# Designing a minibinder for a Spirochaetales DUF4878 protein

The target is a DUF4878 domain-containing protein from a Spirochaetales bacterium.

Target sequence: MEDVNVKITQEEYKKTFQEVERVIEELNSIIKAGDYNRWEQYLTPMFIASVMDPENLKKINEQPLLKRNRIEIKTLHDYFMYVVVPSRASVRLDDLIFTDQNKVKAFMFVRQDPVLIYQLEKIGETWKISVW

Starting binder sequence: STKEVMEVYKRFAKSLEKLIEEGKLEEIKKNEELLERVEKVFKKLIKALEEGKIDEFKELFDKMQKDDDKEAFDALIELFLYNNPINQ

Co-folded model of the target and the binder:
Amino acid sequence: MEDVNVKITQEEYKKTFQEVERVIEELNSIIKAGDYNRWEQYLTPMFIASVMDPENLKKINEQPLLKRNRIEIKTLHDYFMYVVVPSRASVRLDDLIFTDQNKVKAFMFVRQDPVLIYQLEKIGETWKISVW
Amino acid sequence: STKEVMEVYKRFAKSLEKLIEEGKLEEIKKNEELLERVEKVFKKLIKALEEGKIDEFKELFDKMQKDDDKEAFDALIELFLYNNPINQ
Repeated sequence: MEDVNVKITQEEYKKTFQEVERVIEELNSIIKAGDYNRWEQYLTPMFIASVMDPENLKKINEQPLLKRNRIEIKTLHDYFMYVVVPSRASVRLDDLIFTDQNKVKAFMFVRQDPVLIYQLEKIGETWKISVW
Repeated sequence: STKEVMEVYKRFAKSLEKLIEEGKLEEIKKNEELLERVEKVFKKLIKALEEGKIDEFKELFDKMQKDDDKEAFDALIELFLYNNPINQ
């Protein structure tokens, strides 16, 4: 559908990269501390609804490591503990793709390939974890 | 190259992204030796966190990120983040 990113100046890219990098570093610290309540404050209602959607929960629970360890995700706290903590406690911002001026996909390179670590939406002056 | 891969993501649709990620996930899932090492890492991390051993969790996480078992750590991240149903 859309083959071209939103037009962003180099200065806008650099500014947003610094802002998002700061948020990701704060999220890393929160996640490494196991601080569910602080992590939850970075979520949009759309993200929460997506995690708790029954169809999405079913797919999440098909994940091999969860199945092998007999872990079933039932709550947002379960998702934090068993999905977010192991996968996002020490991620790095390597590149951004702008879907909109206030909506970015954040990537980290793993084995030289990009991995989508966050979708972030700027709401007021803060970047929050979202979906679209 | 890494830059060329990002140019593909920037220029081509979400469906190409999913196809690439599905291929990588299938390779990891077929490698039982790798999965066992990934599971060992996963169990250590969640046990430390469940027991409230936050300093141990942080040290373990940093060590795994930089040590010889980086392959298992990378696969752990890939298993949870590729084809994430939340972003579909």

None of these binders has been made or tested, so every structure and binding effect is a prediction.

Trial 1. Leu49Met + Ile54Val changes two hydrophobic binder residues. Leu49 in helix 2 rests against the target's Met81 and Val85, and Ile54 in helix 3 against its Ala33. Predicted affinity improves, and this variant becomes the reference, the best design so far and the basis for further substitutions. Met49 keeps the old contacts and also reaches target Gly34, while Val54 stays on Ala33. Flexible methionine may fit this patch better, though neither substitution is tried alone.

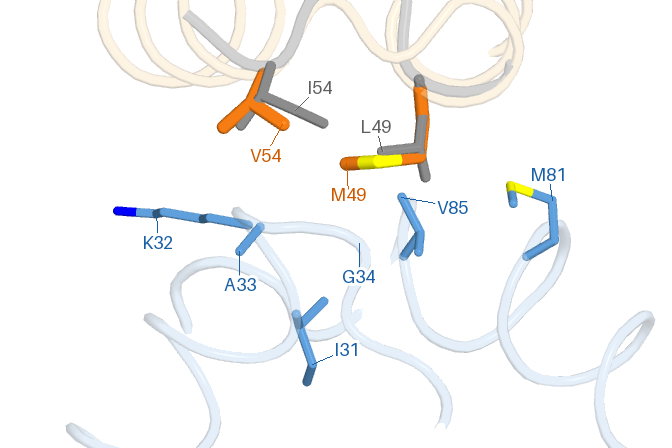
Leu49Met + Ile54Val by target Ala33, Gly34, Met81 and Val85, with old side chains gray, new ones orange and target residues blue. Only one of the repeated predictions is pictured each time, with dashes for its possible hydrogen bonds; the description keeps to bonds found in a majority of the models.

Trial 2. In Glu78Lys + Ile86Leu, the helix 4 glutamate touches target Val110 and forms a salt bridge with Arg111. The isoleucine, in the binder's tail, lies against target Phe47, Ser50, Val51, Ile60 and Tyr79. The pair leaves the design about as good a binder in the prediction, and the reference stays. Lys78 bridges to target Asp113 instead, and Leu86 trades target Ile60 for Asn56. With both charges nearby, the target can apparently partner either at binder position 78.

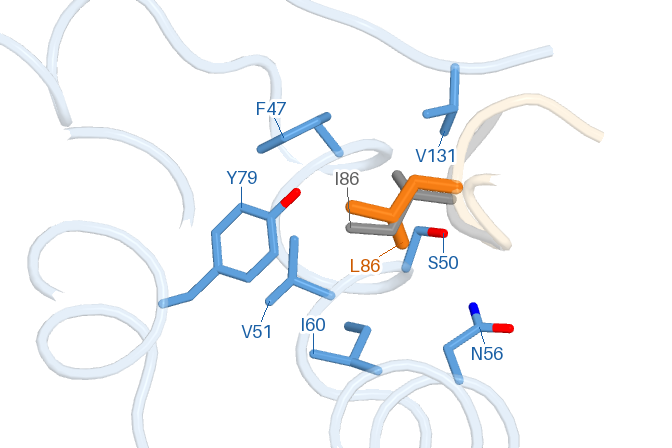
Ile86Leu among target Phe47, Val51, Asn56, Ile60 and Tyr79.

Trial 3. Lys58Asn + Phe80Leu replaces a helix 3 lysine beside target Lys32 and a helix 4 phenylalanine nestled among target Gln63, Leu65, Leu66, Val83, Pro86 and Ser87. As a variant of the reference, it is predicted to bind more weakly. Asn58 adds a hydrogen bond to the Lys32 backbone, but Leu80 falls short of Gln63, Leu66 and Val83. An underfilled pocket is a plausible cause, although the two effects cannot be separated here.

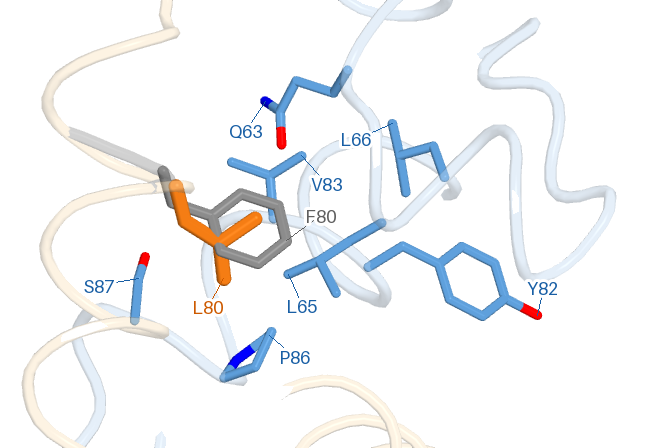
Phe80Leu with target Gln63, Leu65, Leu66, Val83, Pro86 and Ser87.

Trial 4. Glu17Lys + Glu32Asp + Ala75Val spans helices 1, 2 and 4. Glu17 has no lasting partner, Glu32 pairs with target Arg68, and Ala75 grazes target Arg111. With these substitutions present, the binder's hold is expected to stay much the same, so they are not kept. Lys17 reaches target Phe107, the shorter Asp32 loses the salt bridge, and Val75 remains peripheral. Small gains and losses may cancel.

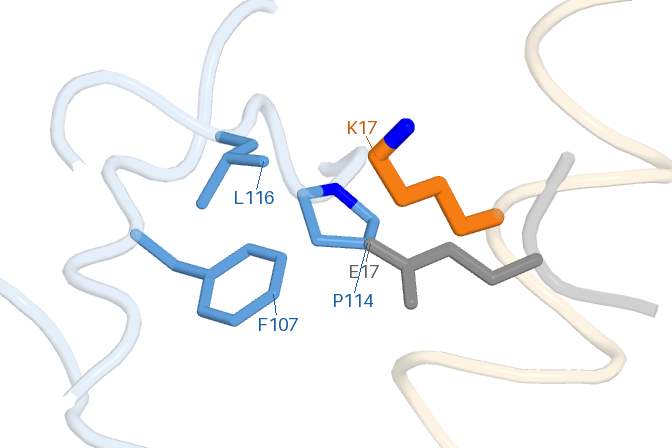
Glu17Lys near target Phe107, Pro114 and Leu116, with the old binder overlaid on the new pose.

Trial 5. Glu39Lys + Phe80Ala removes the ring from that pocket and reverses a charge in helix 2, where Glu39 forms a salt bridge with target Arg68 and a hydrogen bond with Asn69. Predicted affinity is severely compromised. The binder sits differently, with Lys39 disengaged and Ala80 touching only target Ser87. Both an emptied pocket and a positive charge facing Arg68 could contribute.

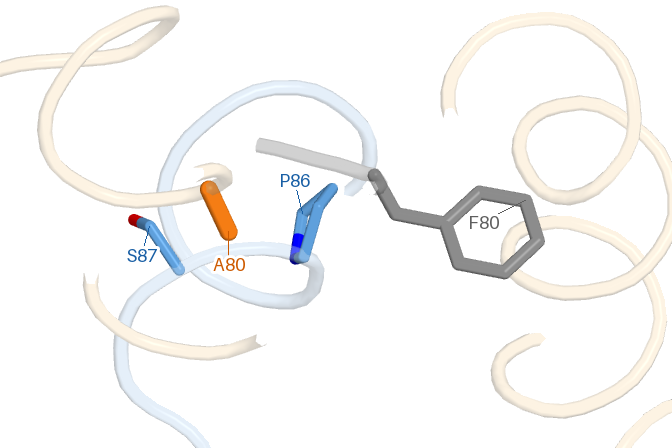
Phe80Ala near target Pro86 and Ser87, with the old binder overlaid on the new pose.

Trial 6. Leu45Val + Glu71Lys alters a helix 2 leucine that skims target Pro86 and a helix 4 glutamate whose backbone hydrogen-bonds to target Arg111. The pair leaves the design a weaker binder in the model. Val45 settles against Pro86, while Lys71 loses the hydrogen bond and only brushes Arg111. Lysine may be unwelcome beside arginine, or valine, a poorer helix former than leucine, may unsettle helix 2.

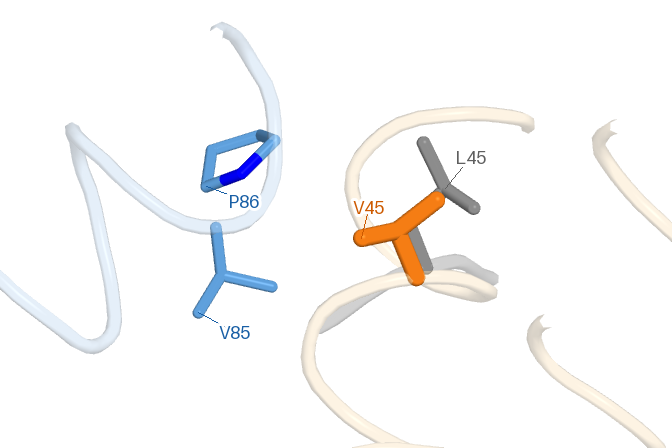
Leu45Val beside target Val85 and Pro86.

Trial 7. Glu17Ser + Leu79Arg changes the unengaged Glu17 along with Leu79 in helix 4, which leans on target Leu65 and hydrogen-bonds through its backbone to Gln63. This variant of the reference is predicted to be a far weaker binder. Neither new residue holds a contact, and the binder's Lys24 and Lys29 lose target Asp113 and Pro64, respectively. A charged side chain probably suits the greasy Leu65 surface poorly, though it is not tested alone.

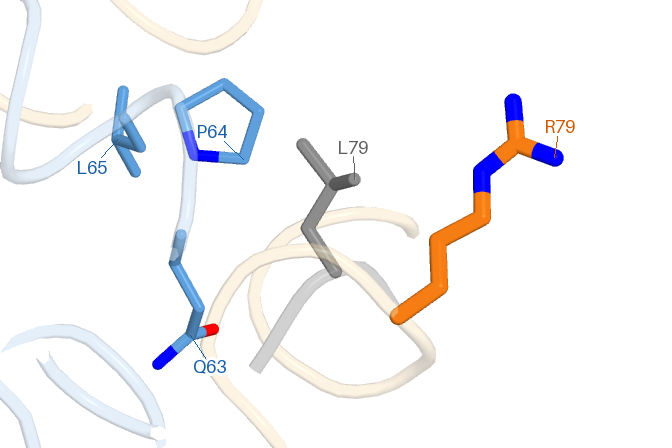
Leu79Arg beside target Gln63, Pro64 and Leu65.

Trial 8. Glu50Arg + Phe57Tyr replaces a helix 2 glutamate hydrogen-bonded to target Tyr82 and a helix 3 ring lying against target Lys32, Val85 and Ala89. Provided both are present, the binder's hold is expected to loosen. Arg50 preserves the hydrogen bond, while Tyr57 loses Ala89, and helix 4 gives up contacts with target Arg111. The ring may be seated less well, but the contacts point to no clear cause.

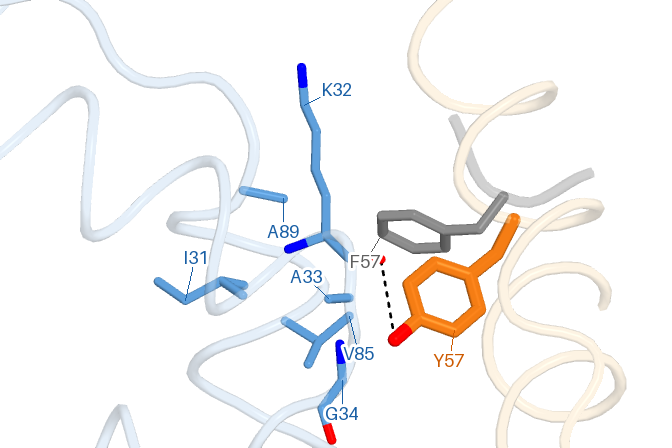
Phe57Tyr among target Lys32, Val85 and Ala89.

Trial 9. Lys24Met + Lys43Phe + Phe80Leu revisits the Phe80 pocket and removes two lysines: Lys24 in helix 1, paired with target Asp113, and Lys43 in helix 2, touching target Asn69. Computed affinity drops sharply. Met24 stays beside Asp113 without a salt bridge, Phe43 finds no stable partner, and Leu80 again misses target Gln63, Leu66 and Val83. The lost lysine interactions may compound a poorly filled pocket.

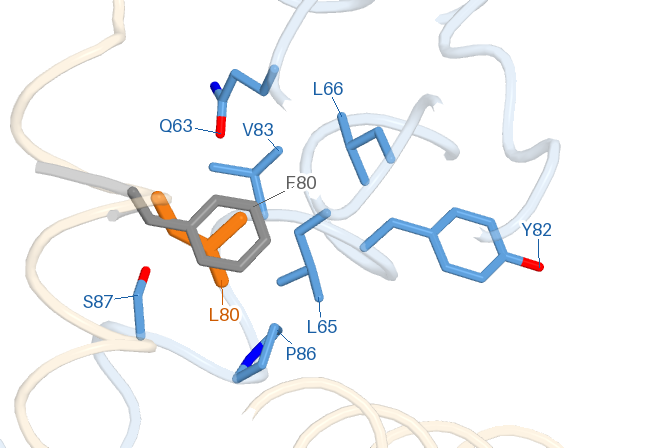
Phe80Leu amid target Gln63, Leu65, Leu66, Val83 and Pro86.

Trial 10. Lys58Asn + Phe61Leu + Glu78Lys combines two earlier substitutions, at residues facing target Lys32 and Arg111, with a change to Phe61, which meets target Ala89 and Ser90 from helix 3. Together they leave the design a stronger predicted binder, and it becomes the new reference. Asn58 hydrogen-bonds to the Lys32 backbone, and Leu61 touches Lys32 and Ala89. Lys78 pairs with target Asp113, while binder Asp74 forms a salt bridge with Arg111. Better fit and rearranged charge pairs may both help. Only Leu61 is untried, but the other two previously came with different companions, so it cannot take sole credit.

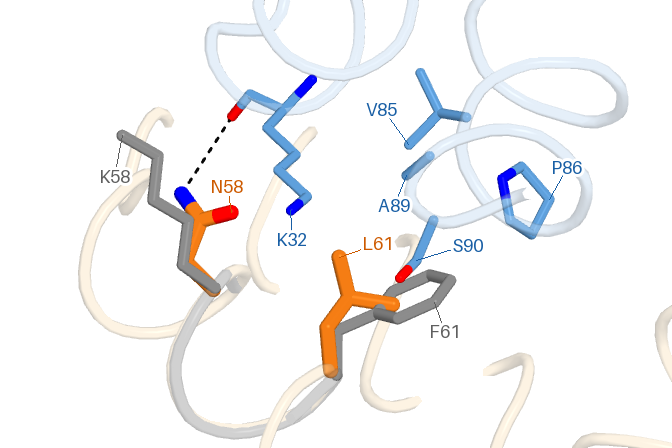
Lys58Asn + Phe61Leu near target Lys32, Ala89 and Ser90.

Trial 11. Ala75Val + Leu76Phe + Leu79Phe enlarges three helix 4 residues. Ala75 has no regular partner, Leu76 touches target Pro86, and Leu79 sits against target Leu65. As a variant of the new reference, it is a much weaker binder in the prediction. Phe76 adds Leu65 and Phe79 adds target Pro64, but the hydrogen bond to target Gln63 disappears, as does binder Glu32's salt bridge. The added bulk may disturb a close fit even while touching more of the target.

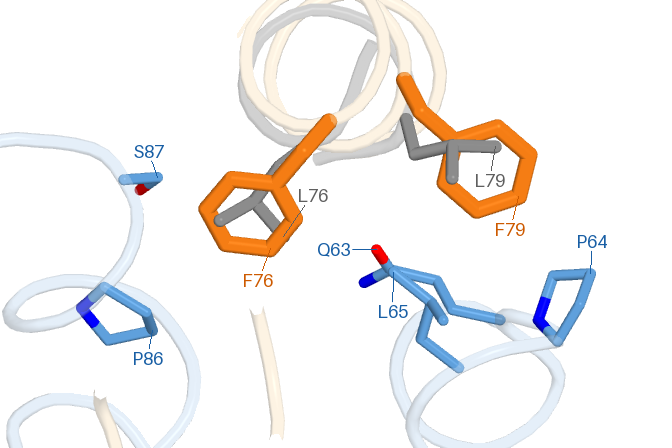
Leu76Phe + Leu79Phe by target Gln63, Pro64, Leu65 and Pro86.

Trial 12. Val38Trp + Ile77Glu replaces a helix 2 valine touching target Leu65 and a helix 4 isoleucine touching target Ser87. With both present, the binder's hold is predicted to loosen greatly. The binder cannot be placed reliably on the target, so its new contacts are unknown. Crowding by tryptophan and partial burial of glutamate's charge are both reasonable guesses.

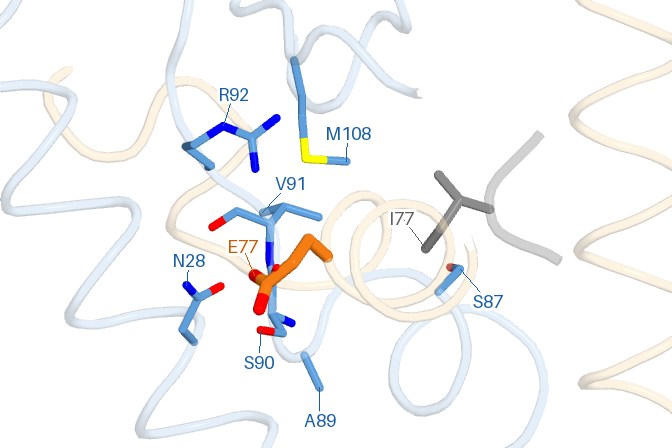
Ile77Glu near target Ser87, Arg92 and Met108, with the variant overlaid on the earlier design's pose.

Trial 13. Lys10Arg + Glu50Lys changes a helix 1 lysine with no consistent contact and the glutamate bonded to target Tyr82. Predicted affinity is essentially unaltered, and the reference stands. Arg10 forms a salt bridge with target Asp95 and touches Ile97, while Lys50 retains the hydrogen bond and adds target Met81. These extra contacts may earn little because water competes for exposed charged groups.

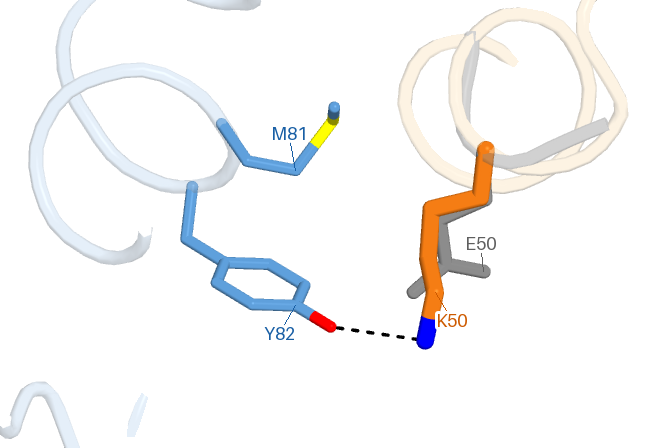
Glu50Lys beside target Met81 and Tyr82.

Trial 14. Glu71Asp + Leu79Ala shortens two helix 4 side chains, which lie against target Arg111 and Leu65, respectively. This leaves the design a far weaker binder in the model. Asp71 only grazes Arg111, Ala79 scarcely reaches target Gln63 and Leu65, and the binder's Lys24 and Glu32 lose their salt bridges. Arginine, phenylalanine and alanine at position 79 all accompany large losses, suggesting that leucine's size and shape matter, although each comes with other substitutions.

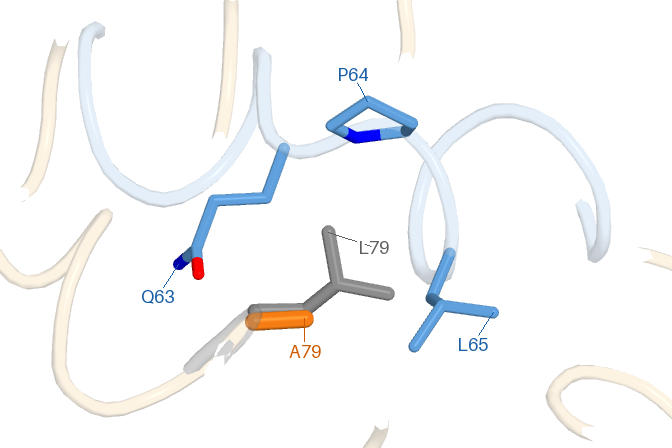
Leu79Ala next to target Gln63, Pro64 and Leu65.

Trial 15. Val5Lys + Asn84Asp alters a helix 1 valine that does not engage the target and a tail asparagine at the fringe of target Tyr79 and Arg88. This variant is predicted to bind about as effectively as the reference and is set aside. Lys5 stays unengaged, while Asp84 gains a hydrogen bond to Tyr79 and a salt bridge to Arg88. The cost of stripping water from aspartate may offset those gains.

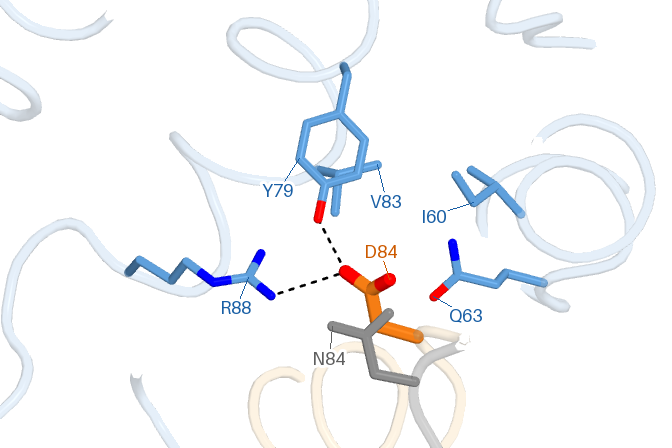
Asn84Asp near target Tyr79 and Arg88.

Trial 16. Leu35Phe + Lys43Leu changes helix 2, where Leu35 brushes target Arg68 and Lys43 meets target Asn69. With the pair in place, the binder's grip is expected to hold about steady, and the reference is unchanged. Phe35 spreads over target Pro64, Leu65 and Arg68, and Leu43 still touches Asn69. However, binder Glu32 loses its salt bridge, and binder Glu39 and Phe42 no longer rest against Asn69, so the new contacts may simply replace old ones.

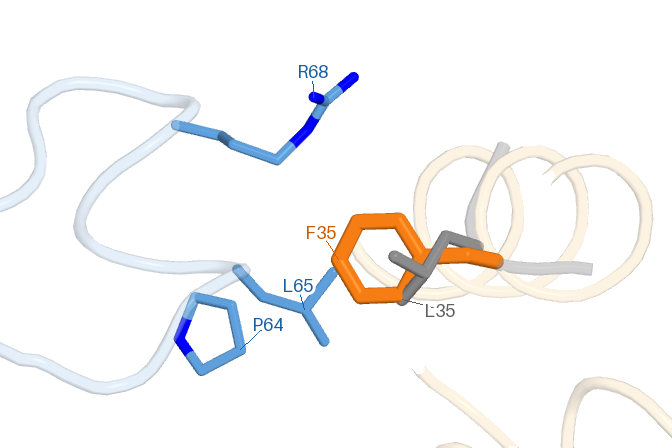
Leu35Phe by target Pro64, Leu65 and Arg68.

Trial 17. Leu35Asp + Lys43Ser puts small polar residues at the same two sites, facing target Arg68 and Asn69. Predicted affinity is compromised. Ser43 hydrogen-bonds to Asn69, but Asp35 forms no salt bridge with Arg68, and binder Glu32 loses its own. That bridge also vanishes in trial 16, so the difference may be that these shorter side chains offer little nonpolar surface in return.

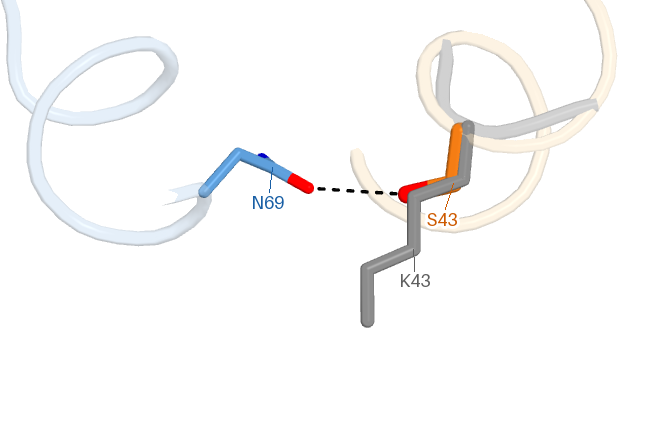
Lys43Ser beside target Asn69.

Trial 18. Lys43Arg + Phe57Tyr makes conservative changes to the lysine on target Asn69 and the ring against target Lys32, Val85 and Ala89. They leave the design a roughly equal binder in the prediction and are not carried forward. Arg43 keeps Asn69, while Tyr57 gives up Lys32 and hydrogen-bonds to the Val85 backbone. Unlike in trial 8, it retains Ala89, so tyrosine's fit may depend on its neighbors.

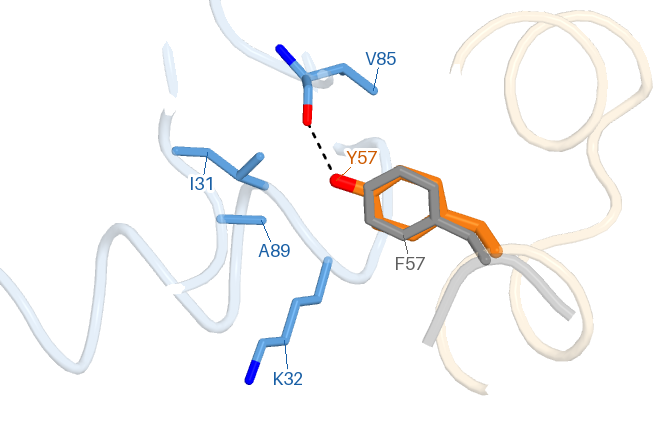
Phe57Tyr with target Ile31, Lys32, Val85 and Ala89.

Trial 19. Val38Ala + Glu50Arg trims the valine on target Leu65 and reverses the charge beside target Tyr82. As a variant of the reference, it is predicted to be about equally effective, and the reference stays. Ala38 hardly reaches Leu65, and Arg50 lies against Tyr82 without a hydrogen bond. Neither the valine contact nor that bond appears essential.

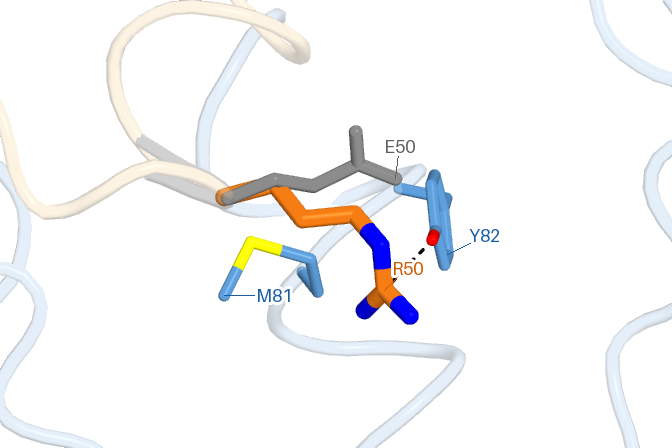
Glu50Arg beside target Met81 and Tyr82.

The best design overall comes from trial 10 and carries Leu49Met + Ile54Val + Lys58Asn + Phe61Leu + Glu78Lys. It is predicted to bind better than the starting design, and its interface is modelled with confidence.

Final binder sequence: STKEVMEVYKRFAKSLEKLIEEGKLEEIKKNEELLERVEKVFKKLIKAMEEGKVDEFNELLDKMQKDDDKEAFDALIKLFLYNNPINQ

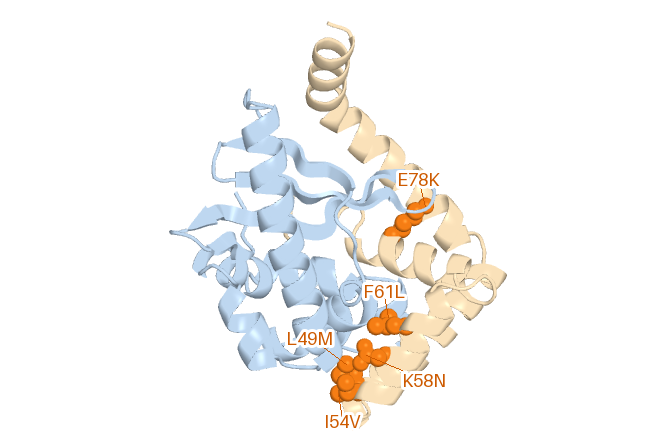
The final complex, with the target pale blue, the binder pale orange and side chains that differ from the start as orange spheres.

The predictions favor a closely fitted hydrophobic center, with binder Leu79 against target Leu65 and binder Phe80 reaching target Gln63, Leu66 and Val83. Every variant that changes either is predicted to bind worse, though substitutions always come in groups and individual roles remain inferences. The binder's Phe42, Ile46, Leu76 and Ile77 extend this nonpolar surface, and its Ile86 covers a separate patch around target Phe47 and Val51, where leucine also seems acceptable.

Around target Lys32 to Gly34, Val85 and Ala89, the favored binder combination is hydrophobic Met49, Val54, Phe57 and Leu61, with Asn58 bonding to the target backbone. At the rim, the best model matches charges: binder Glu32 and Glu39 with target Arg68, binder Asp74 with target Arg111, and binder Lys24 and Lys78 with target Asp113. Binder positions 43 and 50 can accept several long side chains, depending on the accompanying changes.

The predictions argue against shrinking the binder's Phe80, replacing Leu79, crowding helix 4, or introducing charge at hydrophobic positions 77 and 79. Tryptophan at 38 and lysine at 39 or 71, where it faces a target arginine, are also suspect. Extra peripheral salt bridges from positions 10 and 84 bring no clear predicted gain, so the fit of the center appears to deserve attention first.